Scientist: This site on a Planctomycetaceae dehydrogenase mixes arginines and histidines with hydrophobic side chains. How does a small helical binder satisfy the charges while covering the greasy parts?

The target is: MSQLHKIRMAVIGVGALGRHHARILANMEGVDLIAVADPNAAQAQAVAEQHQTDWVTEYSEIIDQCDAVTLVAPTFLHHEIASNCLKQGKHILVEKPLTADVAQAQELIELALDHDCVLQVGHIERFNPAFELLCDSLTSVPRYLRAERLSPFPFRSLDIGVIHDLMIHDIELILHLTGTMPTKVEAFGSQIMGAHEDTVQARLQFPGGSIADITASRVNPEPRRSLSVWTSTENLTADLHTRQVSIQRPTHSMLTGPAMEDRMRAGEDVAELRTRVFGEFIETETIQASEEDALTAELLEFTNCVRNNTQPRVDGKAGLQAVQVADRVLESLQNNCINARLQAVKQKRVA

The 89-residue starting binder is: HNDPSPEDIARMRALAQEALDILDRKPENGAGGELMEAFELEEAIDDFKADPTRKNLGIMEAGAEPIRKYLPDIYQQVISLAEQIAALL

The two are predicted to dock like this:
């Protein structure tokens, strides 16, 4: 039984998210969390003491004792650290985004194949139970998708814009639902608070005519994370905060019976028909998804794939494609920002 | 505003750690699961602990805003701790 062997693991980077990797892995069946690594010695020591494990300030000191690692460090370190781990035959989960650029992501995918390693990318929303329920509830091909990821201004992470910080989550979900790369990307947005975009609307067009519209904002008064999917017959909306999925679709009796216009023409009472629309003719349903912790599910997927040497549901290709599309959205936006800068230069000369 | 004493700094860091401890706990009935916005708030609290300033307290308070709708009891506890911190600054 492959699940009887304990996987020796370390967490590289134990900031806010890495602490939760350590907590979950320290309590996970079939895992031996042997160390945490962080250049901040006080931080590494504190996390290690809390979970009764060892600590180092340099991950290279313990990598040869590990079967697998999770990497929760700043993005600019992902390629260097992940490459070294993969070259030594270590399985790795890399928190999103996989890398800073596409060429680095392609190299990691090749290294994982060459060394027969699991490479998982931490697009955690793929494990959101509301997203999973939405996927399981779909009965036909998505034709229109709409995602919103909105928050109040955080006064943090101002060295990055909302496309790579926020929108990339919904890009990855949409790529999973469509199963293809977009043929066209158009974006509009505003740089309001600082040097990077704070609100962006993007349209992705896919082979076969499917369209996705994605909004990301860190300048919205109310938080919101939602995904709506429309097919030829159904409309599904997942609230990724509350984990509720709303479903609307025609019933069998509506699909096989007389059209509503024909019933009215035949003299059926409209007041009576009105009472039957939602229930007899249009199924309406709101389902509460499970309370399963998405980060725990992400880490369970990784450790199960390591144990069985199987491909994770969020592999290096998924990570690469998410970065590719995010880059295309940013490029489209920047072409528009170039025009806005010409207008700003004219305003400065008048003032 | 006055520079806080070493005792005030230690107290502010302890209050910030209490906020982290509150966020680290899941509800016993499992409602809601972990929010990604809570991880962002934890980062802001870490930054405050590293450098306890009025600026970083304000960033911590801003980081709490997205959880108010979905984790109102935790939000109120974090804001109450932030108010105690503000009294020391």
């Amino acid at each position: 039984m492959s699940q009887l062997h304990k996987i020796r693991m370390a967490v590289i980077g134990v900031g806010a998210l890495g602490r939760h990797h350590a907590r979950i892995l320290a309590n996970m069946e079939g895992v031996d969390l042997i160390a945490v690594a962080d250049p901040n010695a006080a931080q590494a020591q504190a996390v290690a003491e809390q979970h009764q494990t060892d600590w180092v300030t340099e991950y290279s000191e313990i990598i040869d004792q590990c079967d697998a690692v999770t990497l929760v460090a700043p993005t600019f370190l992902h390629h260097e650290i992940a490459s070294n781990c993969l070259k030594q035959g270590k399985h790795i989960l890399v928190e999103k985004p996989l890398t800073a650029d596409v060429a680095q992501a392609q190299e990691l995918i090749e290294l994982a194949l060459d060394h027969d390693c699991v490479l998982q990318v931490g697009h955690i929303e793929r494990f959101n139970p509301a997203f999973e329920l939405l996927c399981d509830s779909l009965t036909s091909v998505p034709r229109y998708l709409r995602a919103e990821r909105l928050s109040p201004f955080p006064f943090r992470s101002l060295d990055i814009g909302v496309i790579h910080d926020l929108m990339i989550h919904d890009i990855e979900l949409i790529l999973h639902l469509t199963g293809t790369m977009p043929t066209k990307v158009e974006a509009f947005g505003s740089q309001i608070m600082g040097a990077h975009e704070d609100t962006v609307q993007a349209r992705l067009q896919f082979p076969g005519g499917s369209i996705a519209d994605i909004t990301a904002s860190r300048v919205n008064p109310e938080p919101r994370r939602s995904l709506s999917v429309w097919t030829s017959t159904e409309n599904l909306t997942a609230d990724l905060h509350t984990r509720q999925v709303s479903i609307q679709r025609p019933t069998h009796s509506m699909l096989t019976g007389p059209a509503m216009e024909d019933r009215m023409r035949a003299g059926e009472d409209v007041a009576e028909l009105r009472t039957r629309v939602f229930g007899e003719f249009i199924e309406t349903e709101t389902i509460q998804a499970s309370e399963e912790d998405a980060l725990t599910a992400e880490l369970l997927e990784f450790t199960n794939c390591v144990r069985n040497n199987t491909q994770p549901r969020v592999d290096g290709k998924a990570g690469l494609q998410a970065v590719q599309v995010a880059d295309r959205v940013l490029e489209s936006l920047q072409n528009n920002c170039i025009n806005a800068r010409l207008q700003a230069v004219k305003q400065k000369r008048v003032a | 505003h006055n520079d806080p004493s070493p005792e005030d700094i230690a107290r502010m860091r302890a209050l910030a750690q209490e906020a982290l401890d509150i966020l680290d706990r899941k509800p016993e009935n499992g409602a809601g699961g972990e929010l990604m916005e809570a991880f962002e708030l934890e980062e802001a609290i870490d930054d405050f602990k590293a450098d306890p300033t009025r600026k970083n307290l304000g960033i911590m308070e801003a980081g709490a805003e997205p959880i108010r709708k979905y984790l109102p009891d935790i939000y109120q506890q974090v804001i109450s701790l932030a108010e105690q911190i503000a009294a020391l600054l």

Colleague: All the structures and outcomes here are computed, not measured. Each variant is compared with the template, the best design so far.

Scientist: What's the verdict on E43→D, in the binder's second helix?

Colleague: No real change in predicted binding. E43 rests against the target's A16 and forms a salt bridge with its R156. The shorter aspartate loses that bridge but hydrogen-bonds to the A16 backbone, perhaps an even trade.

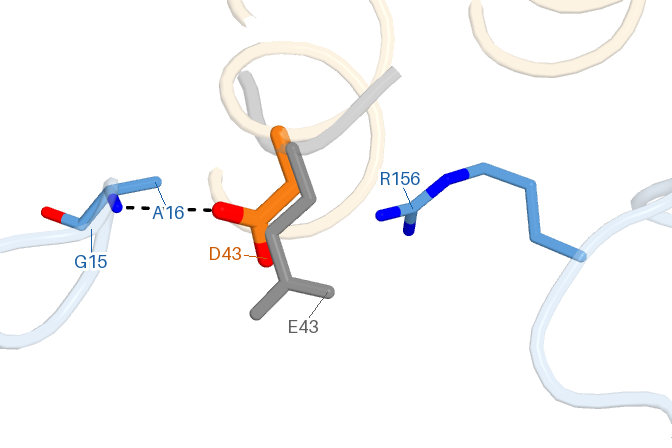
E43→D near the target's G15, A16 and R156, with the old side chain gray, the new one orange and target residues blue. Dashes in these pictures mark polar contacts in a single prediction; the discussion ignores those that don't recur across predictions.

Scientist: Which binds more tightly, the template or M36→N, in the same helix?

Colleague: The template, by prediction. Methionine lies against the target's I124, E125 and H169, while asparagine offers only a hydrogen bond to H169. A short polar group probably cannot replace that long, nonpolar surface.

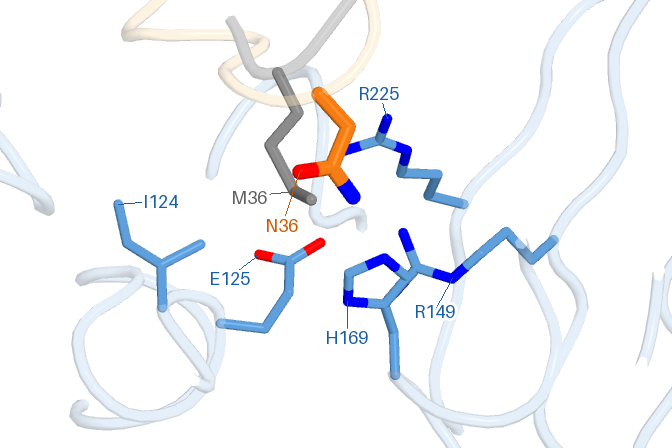
M36→N with the target's I124, E125 and H169.

Scientist: What would you expect from K26→S, in the first helix?

Colleague: Probably no effect on binding. Neither side chain keeps in contact with the target. The binder's L35 settles against the target's H241, without apparent benefit.

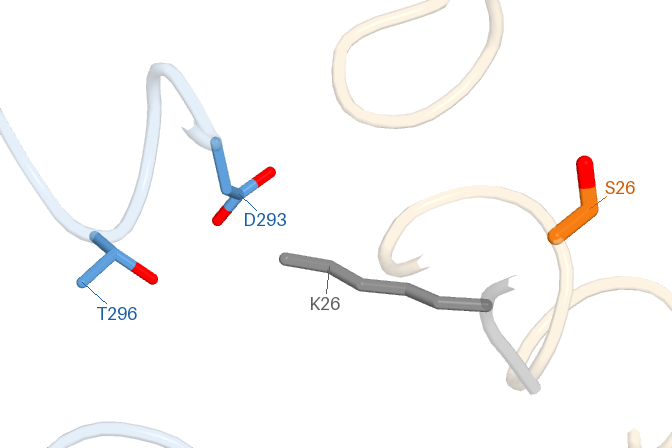
K26→S with the target's D293 and T296.

Scientist: Does I59→M, in the third helix, strengthen the hold?

Colleague: No, predicted binding weakens. Isoleucine sits against the target's F155 and R156, and methionine only grazes them. Both are hydrophobic, so the branched shape seems to matter.

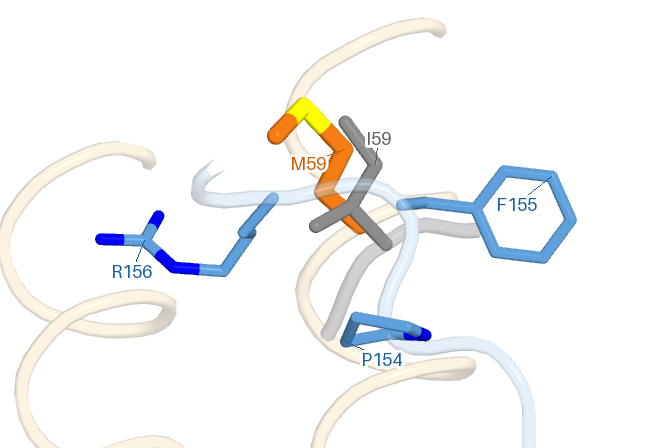
I59→M beside the target's P154, F155 and R156.

Scientist: And the verdict on I59→S?

Colleague: Unfavorable, with weaker computed binding. Serine hydrogen-bonds to the target's F155 backbone and still meets R156. The binder's A44 moves against R156, while its E40 loses a salt bridge there. Both replacements give up close packing on F155, a plausible common cost.

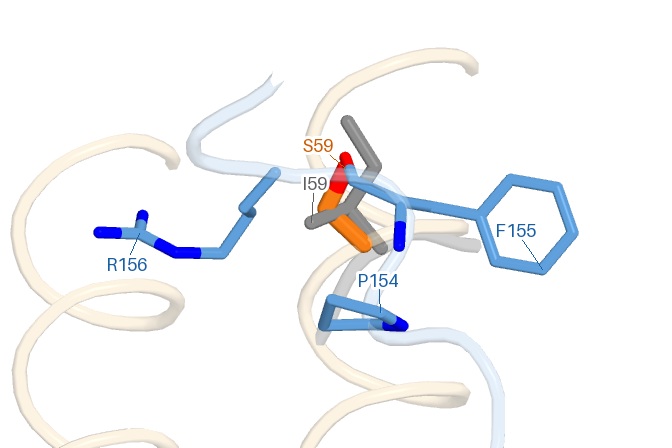
I59→S beside the target's P154, F155 and R156.

Scientist: Compare G33→D, in the loop before the second helix, with the template.

Colleague: They look equivalent in the predictions. Glycine hardly reaches the target's R243, whereas aspartate forms a salt bridge with it. The cost of pulling charges out of water may cancel the gain.

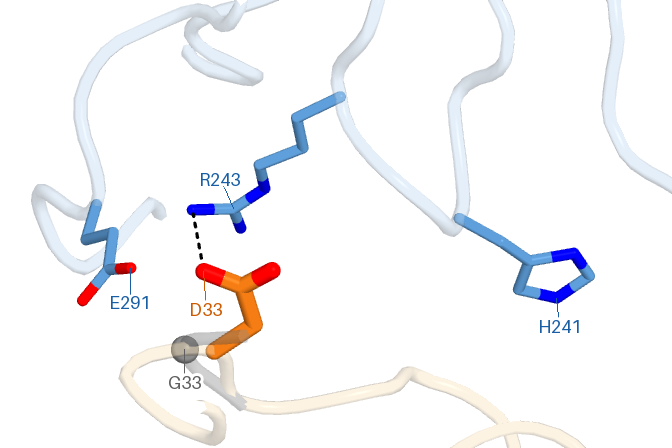
G33→D with the target's H241, R243 and E291.

Scientist: What should E42→W, in the second helix, do to binding?

Colleague: Probably weaken it. Glutamate pairs with the target's R19 and hydrogen-bonds to its H20. Tryptophan instead leans on the target's A16 and R19. Elsewhere in the binder, D24 gains a bridge to R19, but D46 loses its own, and M36 leaves the target's E125 and H169. The bulky ring seems to disturb the helix's seating as well as removing a well-matched charge.

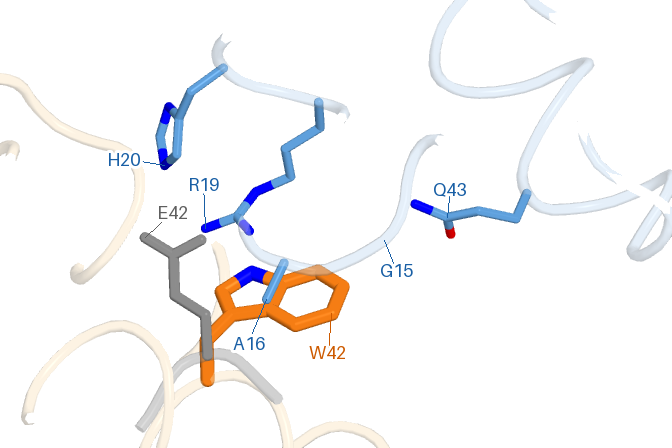
E42→W with the target's A16, R19 and H20.

Scientist: Does A62→I, in the third helix, tighten binding?

Colleague: No, it is predicted to loosen it. Both residues touch the target's F155, so the added bulk finds no new partner, and the binder's E40 loses its bridge to the target's R156. Crowding is possible, though the contacts don't establish it.

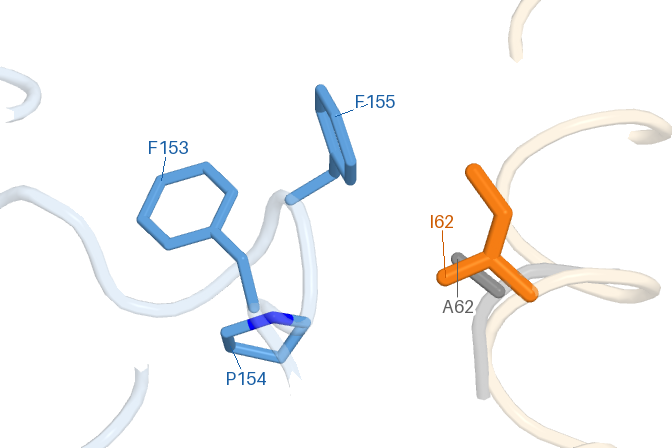
A62→I beside the target's F153, P154 and F155.

Scientist: What's the verdict on D47→E, in the second helix?

Colleague: Essentially unchanged predicted binding. Either acid forms a salt bridge with the target's R156, whose long, flexible side chain can presumably accommodate both lengths.

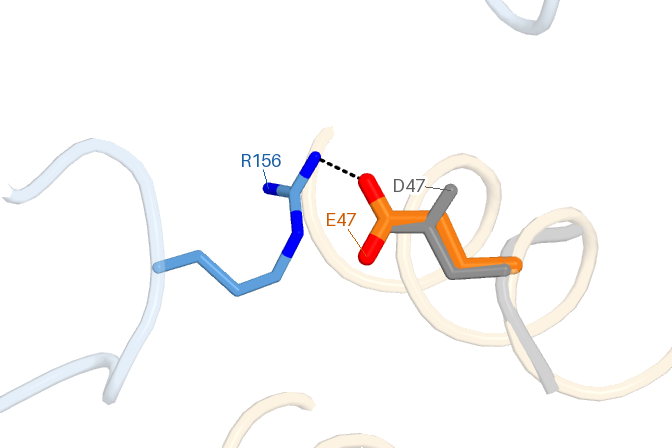
D47→E with the target's R156.

Scientist: Which holds tighter, the template or F39→Y, also in that helix?

Colleague: Neither, as modelled. Both rings lie against the target's L17 and H20, and tyrosine's hydroxyl picks up no hydrogen bond to the target.

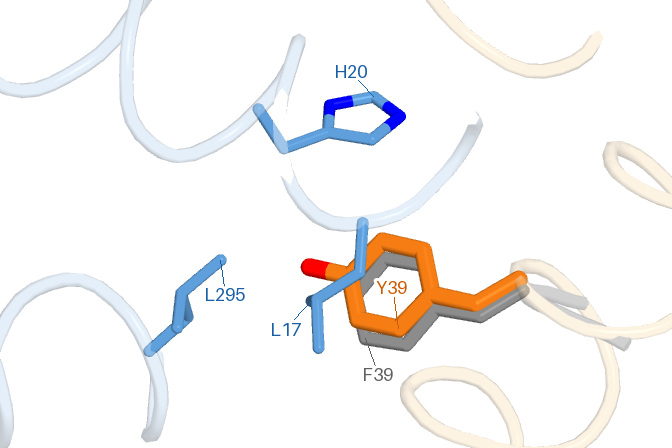
F39→Y with the target's L17, H20 and L295.

Scientist: What do you expect A44→S, further along the helix, to do?

Colleague: Probably nothing to binding. Alanine and serine are both small, and each only brushes the target's R156.

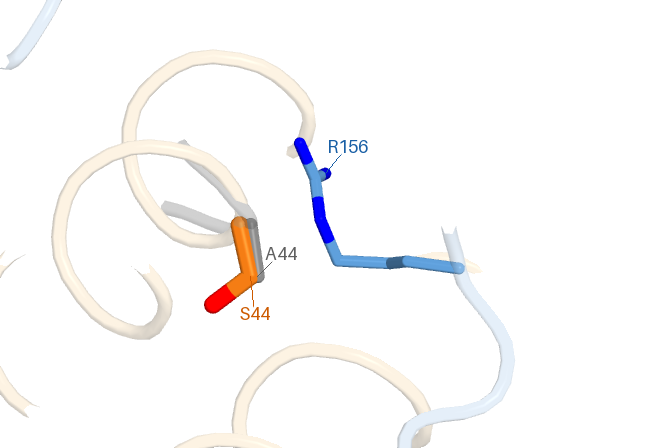
A44→S near the target's R156.

Scientist: Does E37→R, early in the second helix, strengthen the grip?

Colleague: No, computed binding falls. Glutamate bridges to the target's R225 and hydrogen-bonds to its H241. Arginine still contacts H241, bonding to its backbone, but puts a positive charge where R225 had a negative partner, the likely problem. The binder's L35 and Y70 gain contacts, while M36, E40 and P66 lose theirs with the target's H169, R156 and P152, respectively.

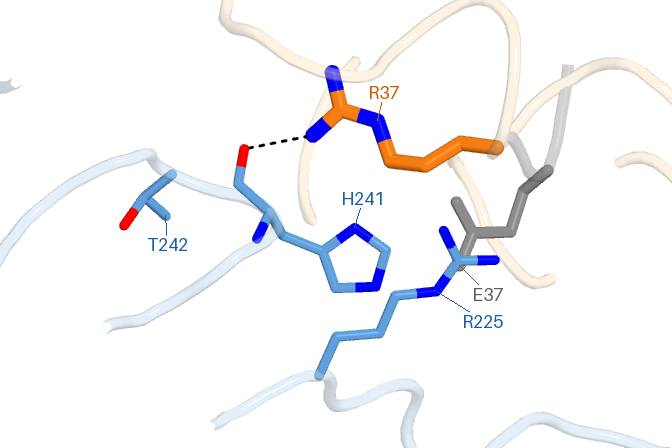
E37→R with the target's R225, H241 and T242.

Scientist: And the verdict on E40→Q, one turn along?

Colleague: No real difference is predicted. The neutral amide gives up the salt bridge to the target's R156, but also removes a charge close to its acidic D165. Those effects may offset each other. It also suggests that losing this bridge doesn't by itself explain the earlier setbacks.

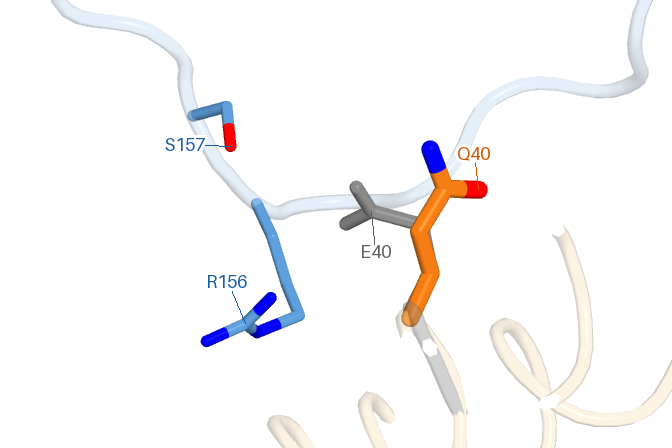
E40→Q near the target's R156 and S157.

Scientist: Compare F39→I with the template. Which binds more tightly?

Colleague: The variant is predicted to, so it becomes the template. Isoleucine meets the same target residues as phenylalanine, L17 and H20, so the contacts alone don't explain the gain. A compact, branched side chain may fit there better than either aromatic ring.

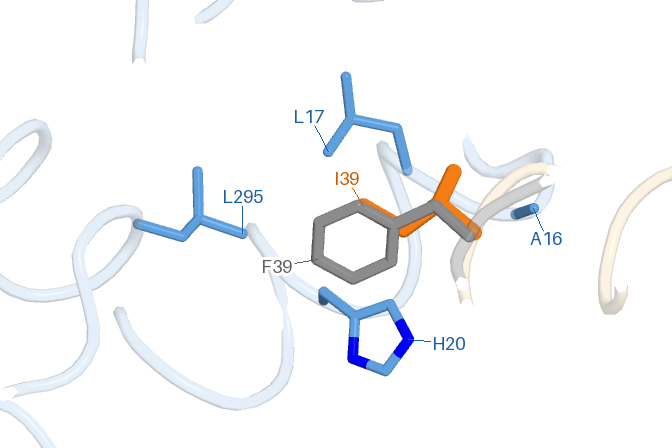
F39→I with the target's A16, L17, H20 and L295.

Scientist: With I39 in place, what would you expect from E43→D?

Colleague: Probably no change in binding. As before, aspartate trades the bridge to the target's R156 for a hydrogen bond to its A16 backbone. The template keeps E43.

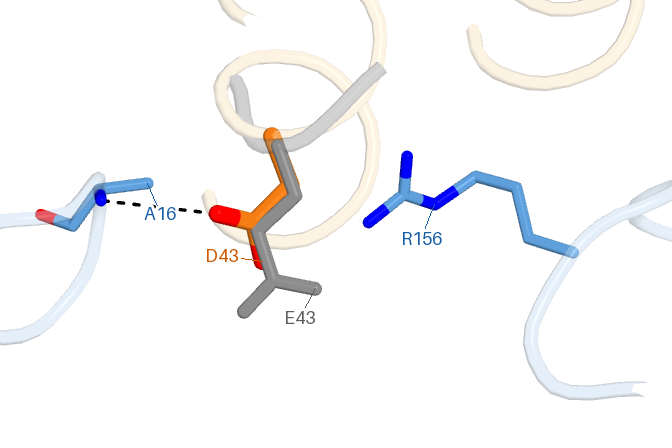
E43→D on the I39 template, with the target's A16 and R156.

Scientist: Does P27→V, in the first helix, strengthen the hold?

Colleague: Yes, predicted binding improves, and the swap is kept. Proline has no lasting contact, whereas valine rests on the target's H20. The binder's D24 now bridges to the target's R19 and hydrogen-bonds to H20, and its E28 lies against the target's R23. Meanwhile, the binder's E37 and Y70 lose contact with the target's H241 and P223, respectively. Removing proline's backbone constraint may let the first helix join the interface, so the gain need not come from valine's own contact alone.

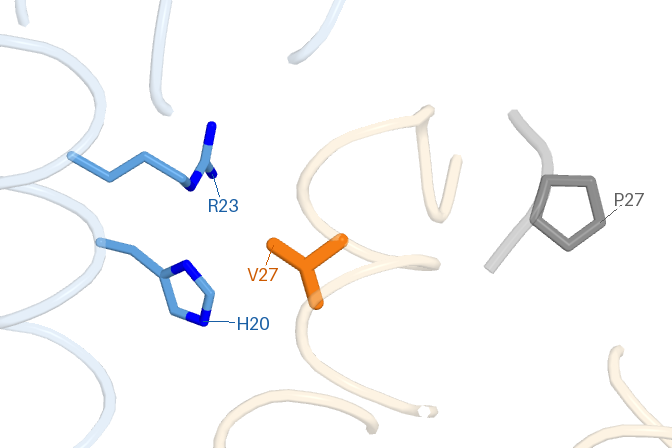
P27→V near the target's H20 and R23, with the old binder laid onto the new pose.

Scientist: Which design comes out best overall?

Colleague: The one carrying F39→I + P27→V. Its predicted binding is far better than the starting design's, and its interface is modelled with confidence.

Its sequence is: HNDPSPEDIARMRALAQEALDILDRKVENGAGGELMEAIELEEAIDDFKADPTRKNLGIMEAGAEPIRKYLPDIYQQVISLAEQIAALL

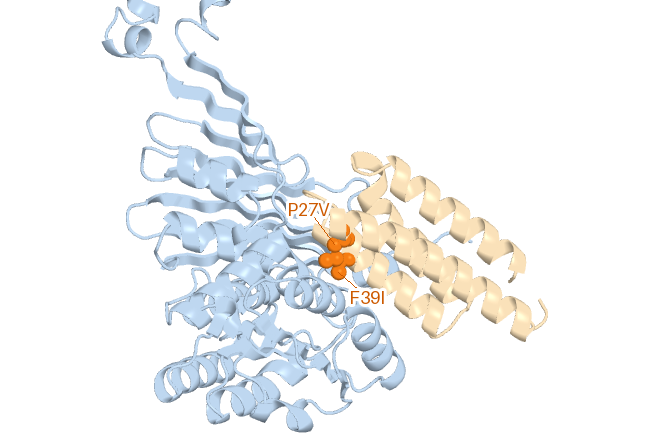
The whole final complex, with the target pale blue, the binder pale orange and the side chains changed from the start as orange spheres.

Scientist: So what does this target want from a binder?

Colleague: The predictions favor well-fitted hydrophobic side chains flanked by acids. The binder's second helix carries much of the interface, with M36 on the target's I124 and E125, and I39 on its A16, L17 and H20. From the first helix, V27 also covers H20. The third helix does best with branched I59 and small A62 against the target's F155 and R156 loop.

Among the acids, the predictions favor keeping the binder's E37 opposite the target's R225, and its E42 opposite R19 and H20. The binder's D24 and D46 also pair with R19, though neither is tested directly. The acids facing the target's R156 are more forgiving, since binder positions 40, 43 and 47 each tolerate a conservative swap.

The predictions argue against short polar side chains at binder positions 36 and 59, methionine at 59, extra bulk at 62, tryptophan at 42 and a positive charge at 37. An added salt bridge or hydrogen bond is no guarantee of a better design.